# Side-chain swaps in a minibinder against a DUF4406 protein

The target is a DUF4406 domain-containing protein from Rhodovirinae.

Target sequence: MSEHDSSELFYIAGPMSGHADHNAPALYKAEETLIASGIPSKNIFNPIRHEGSLMVQQGLVRDQQEAYRMCMAIDCDWICKHATAMFMLRGWERSPGAKAEHALAVCLGIRILYE

Starting binder sequence: RRFLRYKAKPSKFGLRTLSDVYRFIRERGLARGEEDASDEELEELARALLANFVTPEAALLFARRMLRKSPETRERFERIFERVVAELEREEAQ

Predicted complex (target, then binder):
Amino acid sequence: MSEHDSSELFYIAGPMSGHADHNAPALYKAEETLIASGIPSKNIFNPIRHEGSLMVQQGLVRDQQEAYRMCMAIDCDWICKHATAMFMLRGWERSPGAKAEHALAVCLGIRILYE
Amino acid sequence: RRFLRYKAKPSKFGLRTLSDVYRFIRERGLARGEEDASDEELEELARALLANFVTPEAALLFARRMLRKSPETRERFERIFERVVAELEREEAQ
């Protein structure tokens, strides 16, 4: 039985910078968990998947700080416009980006779940 | 080989930074296959990408991913991109 309304729009928040693989296995596992609980994949925003994140991870851009700001803007824009729920991965408390997203979710009244 | 951005040119569409590029592609619906762009817009996009990526290959890889749901626009972009690269390489050789 699903633990979540299948119409919910989930943002996955967790540490990415500071990990060799940008924590991709944990982010994909979280996505799989949400799918298994009944959330359609199209209703999940996983920040590891968008093209800006992938290009930053591979070091293909000249200005890494601008690229980081661009990725944060993409993620926060989706949170503000669409997210109805946020799924926090272990370790988010040590991640500046995840902490900012958590605070944004609190500010906006987005439902927050923890791994 | 050195990356080619280079000469400052007036921006007709406000496409200079990575943020400008992403906003253009995303807000116009290009990433979703919902809208198209003119050749002039795609040329400015190509120049902006070349300015912000370490190599033309990296810039093209990014653009291909962003436009994957817009295959006709992607093909037009790729032709324009190749032309712009060739143009900039000739200018650099002078």

Every structure and binding outcome here is a computed prediction, not a measurement.

## Round 1: T17Y and A58L

Problem: The starting binder is the first parent, meaning the best design so far. How does it take T17Y in a loop and A58L in helix 3?

Solution: The pair is predicted to be very damaging. Originally, T17 grazes target E66 and A58 rests on target L60. The variant cannot be placed reliably, so crowding is only a possible explanation.

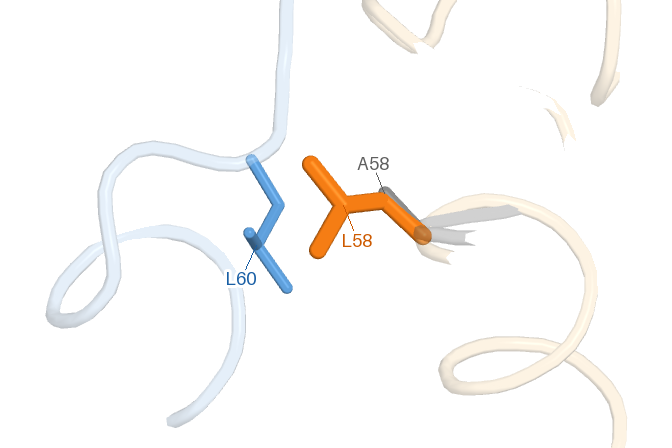
A58L overlaid on the parent's pose near target L60, with the old side chain gray, the new one orange and target residues blue. Dashes in these pictures mark polar contacts in a single prediction; the description keeps to bonds found in a majority of the models.

## Round 2: T17N and L61M

Problem: What happens when T17N accompanies L61M in helix 3?

Solution: This variant is expected to be a weaker binder. Marginal contacts become closer ones, N17 with target E66 and M61 with target L60. Binder E27 gains a salt bridge to target K81 but approaches the like-charged target D77. These contacts do not clearly explain the decline.

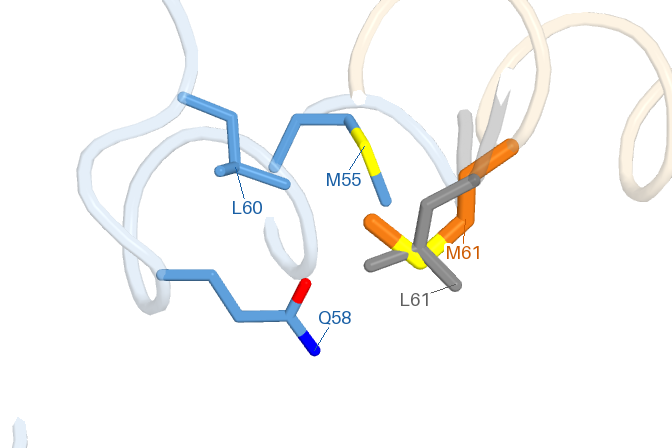
L61M beside target M55, Q58 and L60.

## Round 3: N52Y

Problem: How does the aromatic swap N52Y in helix 2 fare?

Solution: It is predicted to be tolerated, with little net change, and the parent stays. Y52 keeps the backbone hydrogen bond to target R62, which needs no side-chain atoms, and adds packing against target E66. Binder E27 again nears target D77 and K81, while binder F62 leaves target E51.

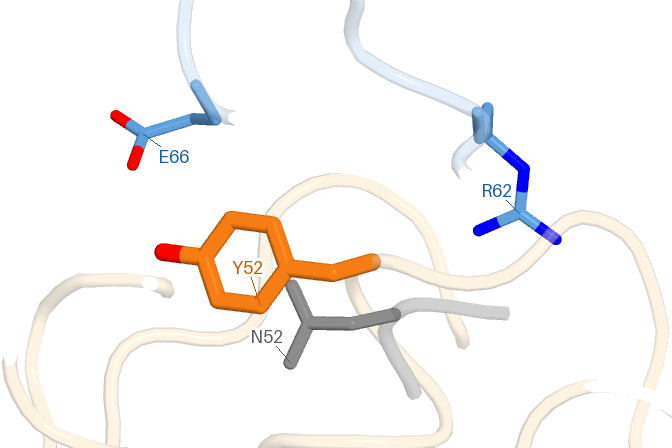
N52Y beside target R62 and E66.

## Round 4: L18R, L61Y and R65H

Problem: What follows from L18R in helix 1, with L61Y and R65H in helix 3?

Solution: A much weaker binder is expected, and no dependable pose emerges. In the parent, L61 and R65 only skim the target, whereas L18 sits against target V61 and A67. A charge plausibly suits that nonpolar patch poorly, although no swap is isolated.

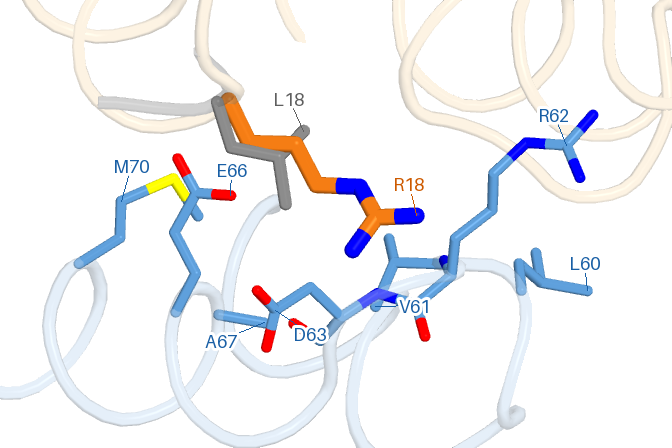
L18R overlaid on the parent's pose near target V61, E66, A67 and M70.

## Round 5: M66I

Problem: M66I puts a branched side chain in helix 3. What is the effect?

Solution: The swap is predicted to be advantageous and enters the parent. Both residues contact target E51, but the surroundings shift. Binder I25 and A31 now meet that glutamate, while binder F62 leaves it and binder R68 loses its salt bridge to it. Binder L18 replaces F53 against target M55. The shorter side chain may let helix 1 settle closer.

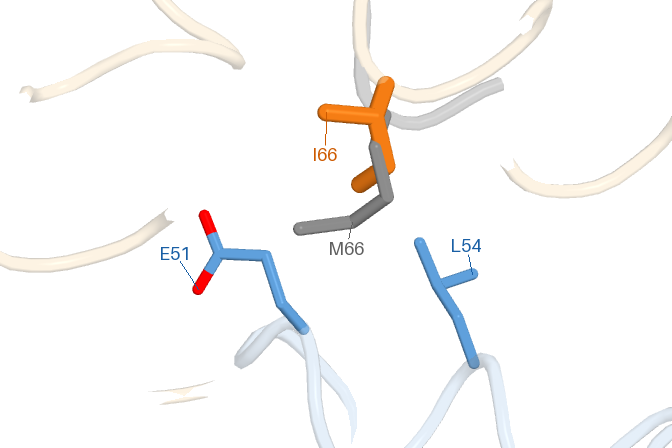
M66I near target E51 and L54, with the earlier binder overlaid on the variant's pose.

## Round 6: F3L and Y22F

Problem: How do F3L in a loop and Y22F in helix 1 compare with the parent?

Solution: Together they are predicted to be damaging. L3 reaches target R62, whereas F3 has no lasting contact in this parent. F22 keeps tyrosine's contacts with target E51 and I74 and adds target G52 and M70. The added packing leaves the loss unexplained.

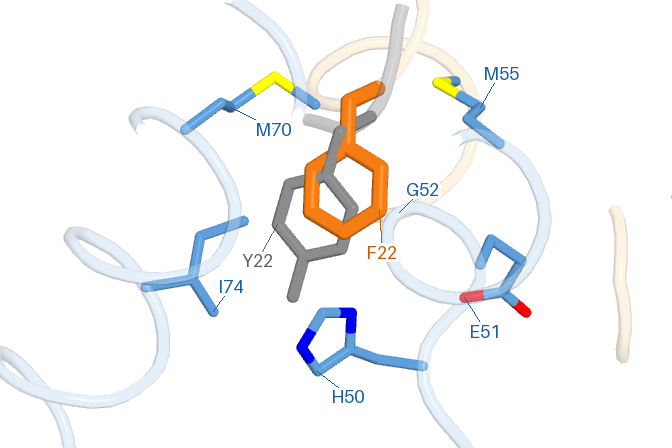
Y22F among target E51, G52, M70 and I74.

## Round 7: Y22H and V54D

Problem: What comes of pairing Y22H with the loop swap V54D?

Solution: The result is expected to be a far weaker binder. H22 retains target I74 but loses target E51. D54 keeps valine's backbone bond and packing with target L60, yet gives up target V61 and R62. A carboxylate is probably a poor substitute for nonpolar packing, though either swap could be responsible.

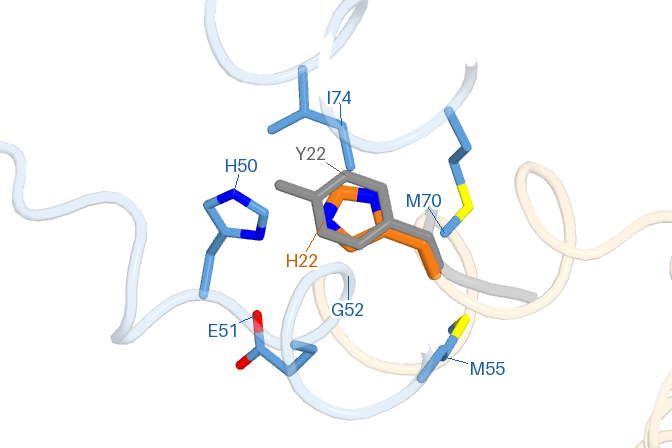
Y22H among target H50, E51, M70 and I74.

## Round 8: I25Y, N52W and I66W

Problem: I25Y, N52W and I66W add an aromatic to helices 1, 2 and 3. How does the design respond?

Solution: The trio is predicted to be severely damaging, leaving the pose uncertain. In the parent, N52 bonds through its backbone to target R62, while I25 and I66 both touch target E51. Two bulky rings may not fit around that glutamate.

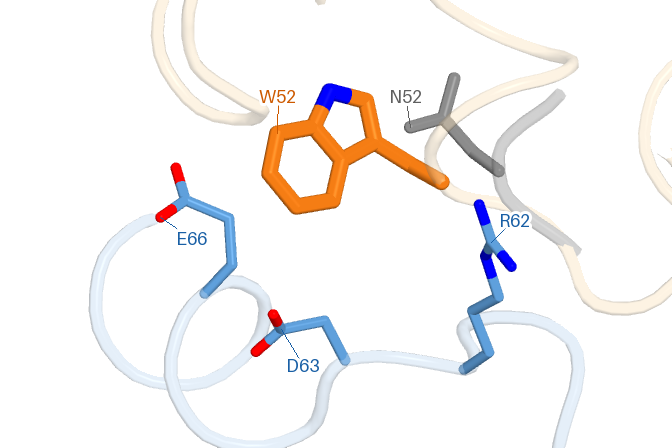
N52W beside target R62, D63 and E66.

## Round 9: L18F

Problem: What does L18F, another nonpolar side chain, do on its own?

Solution: It is expected to give a much weaker binder. Leucine touches target M55, V61, E66 and A67; phenylalanine keeps only V61 and A67. Binder S19 and Y22 gain hydrogen bonds, but binder I25, V54 and F62 lose packing, suggesting that the ring displaces the wider interface.

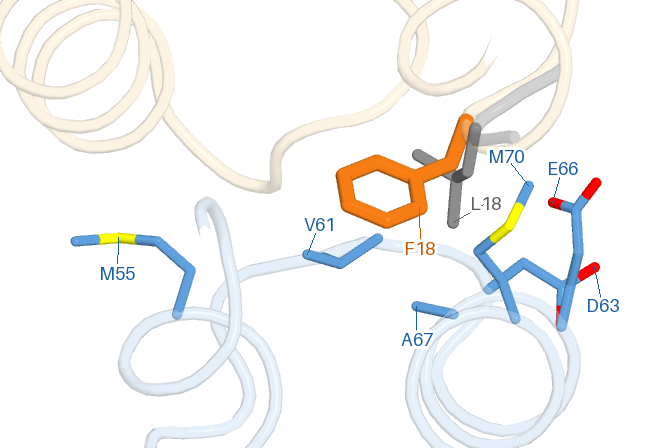
L18F among target M55, V61, E66 and A67.

## Round 10: A8L, L18I and T55S

Problem: How does L18I fare alongside the loop swaps A8L and T55S?

Solution: This design is expected to be a stronger binder, and all three swaps carry forward. I18 trades target V61 for M70 while keeping target M55, E66 and A67, and binder F53 regains target M55. Binder positions 8 and 55 make no persistent contact before or after, so isoleucine's shape is a plausible but unproven cause.

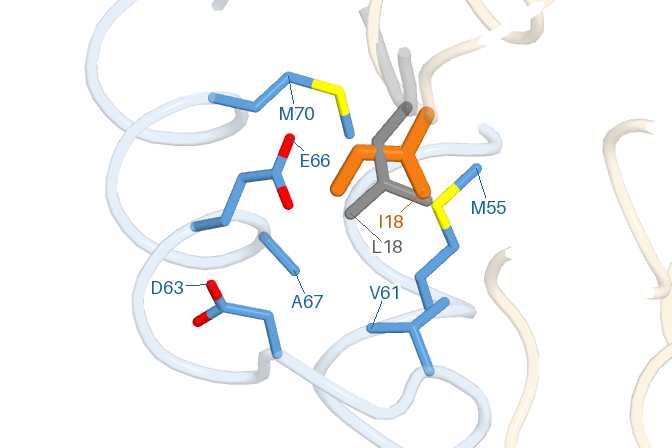
L18I among target M55, V61, E66, A67 and M70.

## Round 11: F53M and R65E

Problem: What is the effect of F53M in the loop before helix 3, plus R65E within that helix?

Solution: The combination is predicted to be highly damaging. M53 keeps target M55 and L60 and the backbone bond to target R62, but loses target V61. Residue 65 still touches target L54. Losing the ring may matter, as may placing a negative charge near target E51.

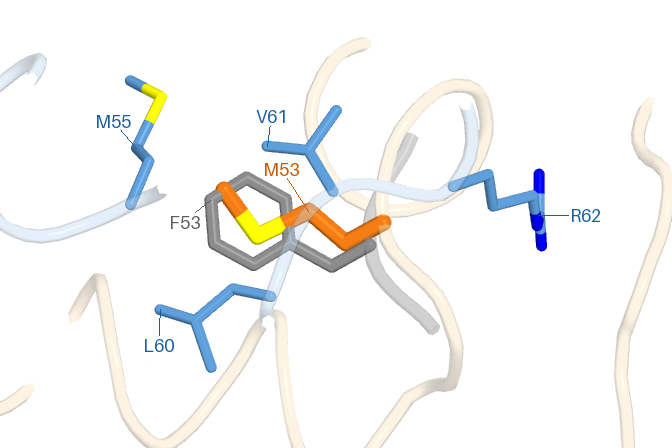
F53M among target M55, L60, V61 and R62.

## Round 12: Y22F and A51E

Problem: What if Y22F comes with A51E in helix 2?

Solution: A far weaker binder is expected. Y22 touches target I74, while F22 also reaches target G52, M55 and M70. Binder residue 51 keeps its backbone bond to target R62. Nothing in these contacts accounts for the drop.

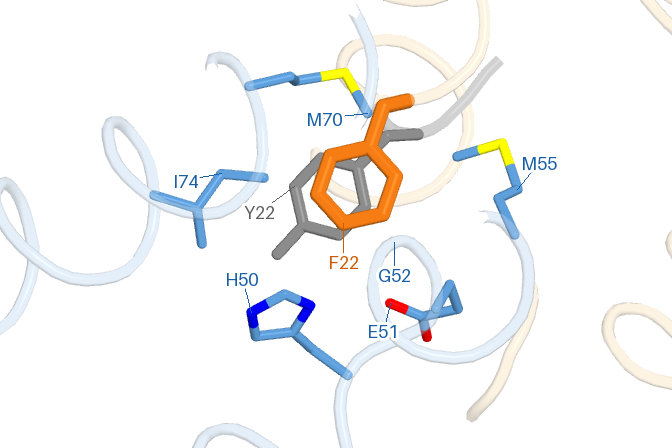
Y22F beside target G52, M55, M70 and I74.

## Round 13: I18L, A31E and I66M

Problem: I18L and I66M restore starting residues, and A31E adds a charge to a loop. What results?

Solution: The set is predicted to be very damaging. L18 exchanges target M70 for V61 and gains a backbone bond to target E66. M66 still meets target E51, but binder I25 loses that contact, and residue 31 no longer brushes it. Binder F62 also leaves target L54 and L60, so looser packing may be the cause.

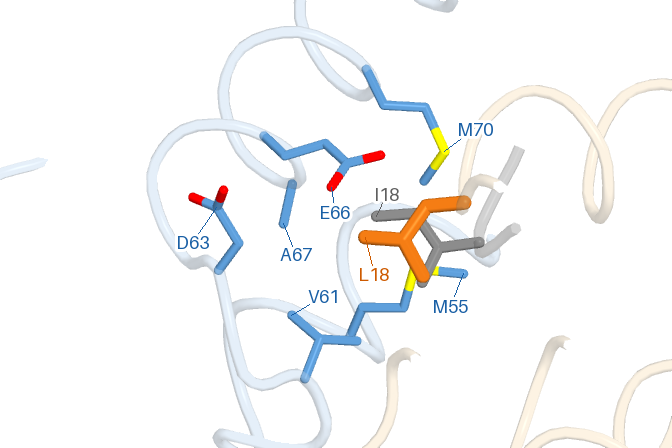
I18L among target M55, V61, E66 and M70.

## Round 14: V21W and A31N

Problem: How does the parent take V21W in helix 1 with A31N?

Solution: The variant is expected to be a much weaker binder and has no trustworthy placement. Binder V21 and A31 lightly touch target M55 and E51, respectively. A light contact need not mean room for tryptophan, though a clash remains conjecture.

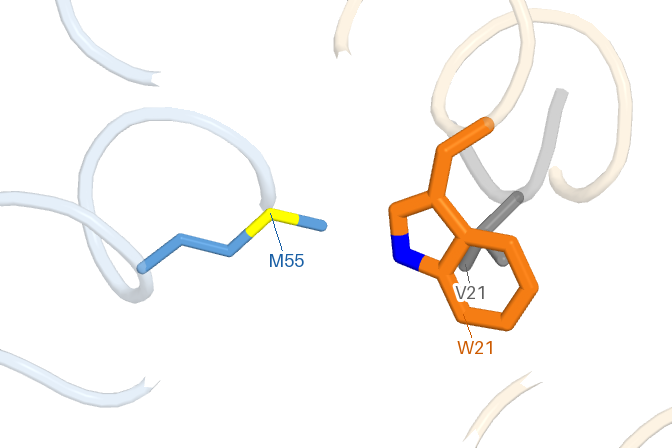
V21W overlaid on the parent's pose near target M55.

## Round 15: R26Q and I66V

Problem: What do R26Q in helix 1 and I66V in helix 3 do together?

Solution: They are predicted to be advantageous, and both join the parent. R26 has no stable target partner, whereas Q26 hydrogen-bonds to target E51. V66 draws back to a glancing contact with that glutamate. Valine may leave room for the new bond, but the contributions cannot be separated.

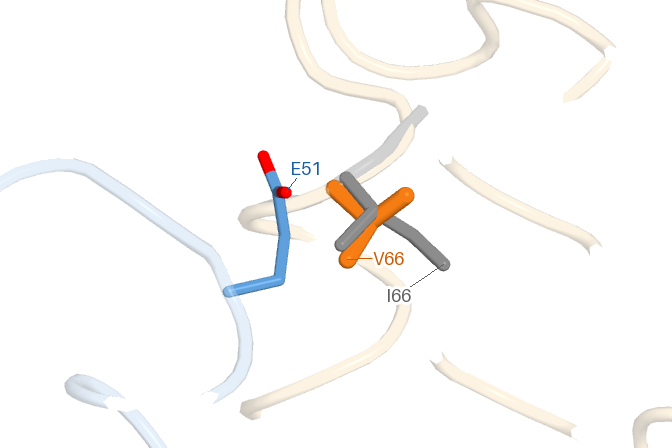
I66V beside target E51.

## Round 16: V66M

Problem: What happens with V66M alone?

Solution: Methionine is predicted to be strongly damaging. It presses on target E51, which valine only grazes, and both I25's packing and Q26's hydrogen bond to that residue vanish. Binder I18 and Y22 gain contacts without compensating. Consistent with round 5, a long side chain here seems to keep helix 1 from the glutamate.

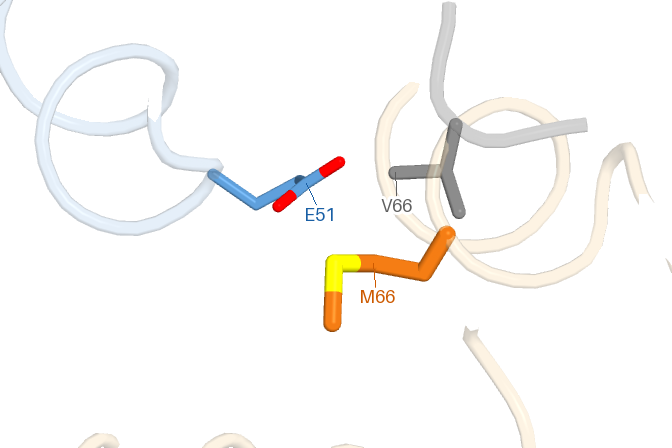
V66M beside target E51.

## Round 17: I18L, S19A and Y22F

Problem: How do I18L, S19A and Y22F, all in helix 1, fare?

Solution: The design is expected to be a far weaker binder. L18 trades target M70 for V61, while A19 lies closer to target M70 than serine does. F22 leaves target H50 and gains target G52, M55 and M70. Binder V66 closes on target E51, and Q26 loses its hydrogen bond there, which may outweigh the added packing.

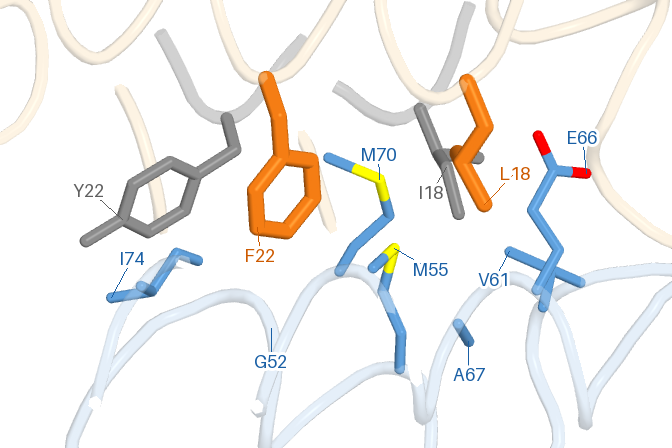
Y22F and I18L among target G52, M55, V61, M70 and I74.

## What this target wants from a binder

The best design comes from round 15 and carries A8L, L18I, R26Q, T55S and M66V relative to the start. It is expected to be a much stronger binder than the starting design, with a confidently modelled interface.

Final binder sequence: RRFLRYKLKPSKFGLRTISDVYRFIQERGLARGEEDASDEELEELARALLANFVSPEAALLFARRVLRKSPETRERFERIFERVVAELEREEAQ

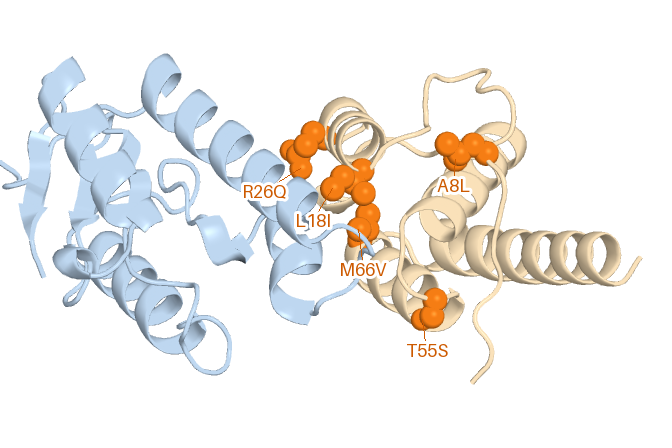
The final complex, with the target pale blue, the binder pale orange and side chains that differ from the start as orange spheres.

The predictions favor backbone hydrogen bonds from binder residues 51–54 to target L60 and R62, surrounded by nonpolar packing. Binder F53 and V54 cover target L60 and V61, while binder A58, L61, F62 and R65 extend the contact across target L54, M55 and L60.

In helix 1, they favor isoleucine at 18 against target M55, E66, A67 and M70, and tyrosine at 22 against target H50 and I74. Around target E51, the preferred combination is nonpolar I25, hydrogen-bonding Q26 and a compact, branched residue at 66.

The clearest things to avoid, each tested alone, are phenylalanine at 18 and methionine at 66. Combined swaps also argue against replacing Y22 or F53, placing charges at 18 or 54, and adding large aromatics at 21, 25 or 66. Extra contacts alone do not ensure stronger predicted binding.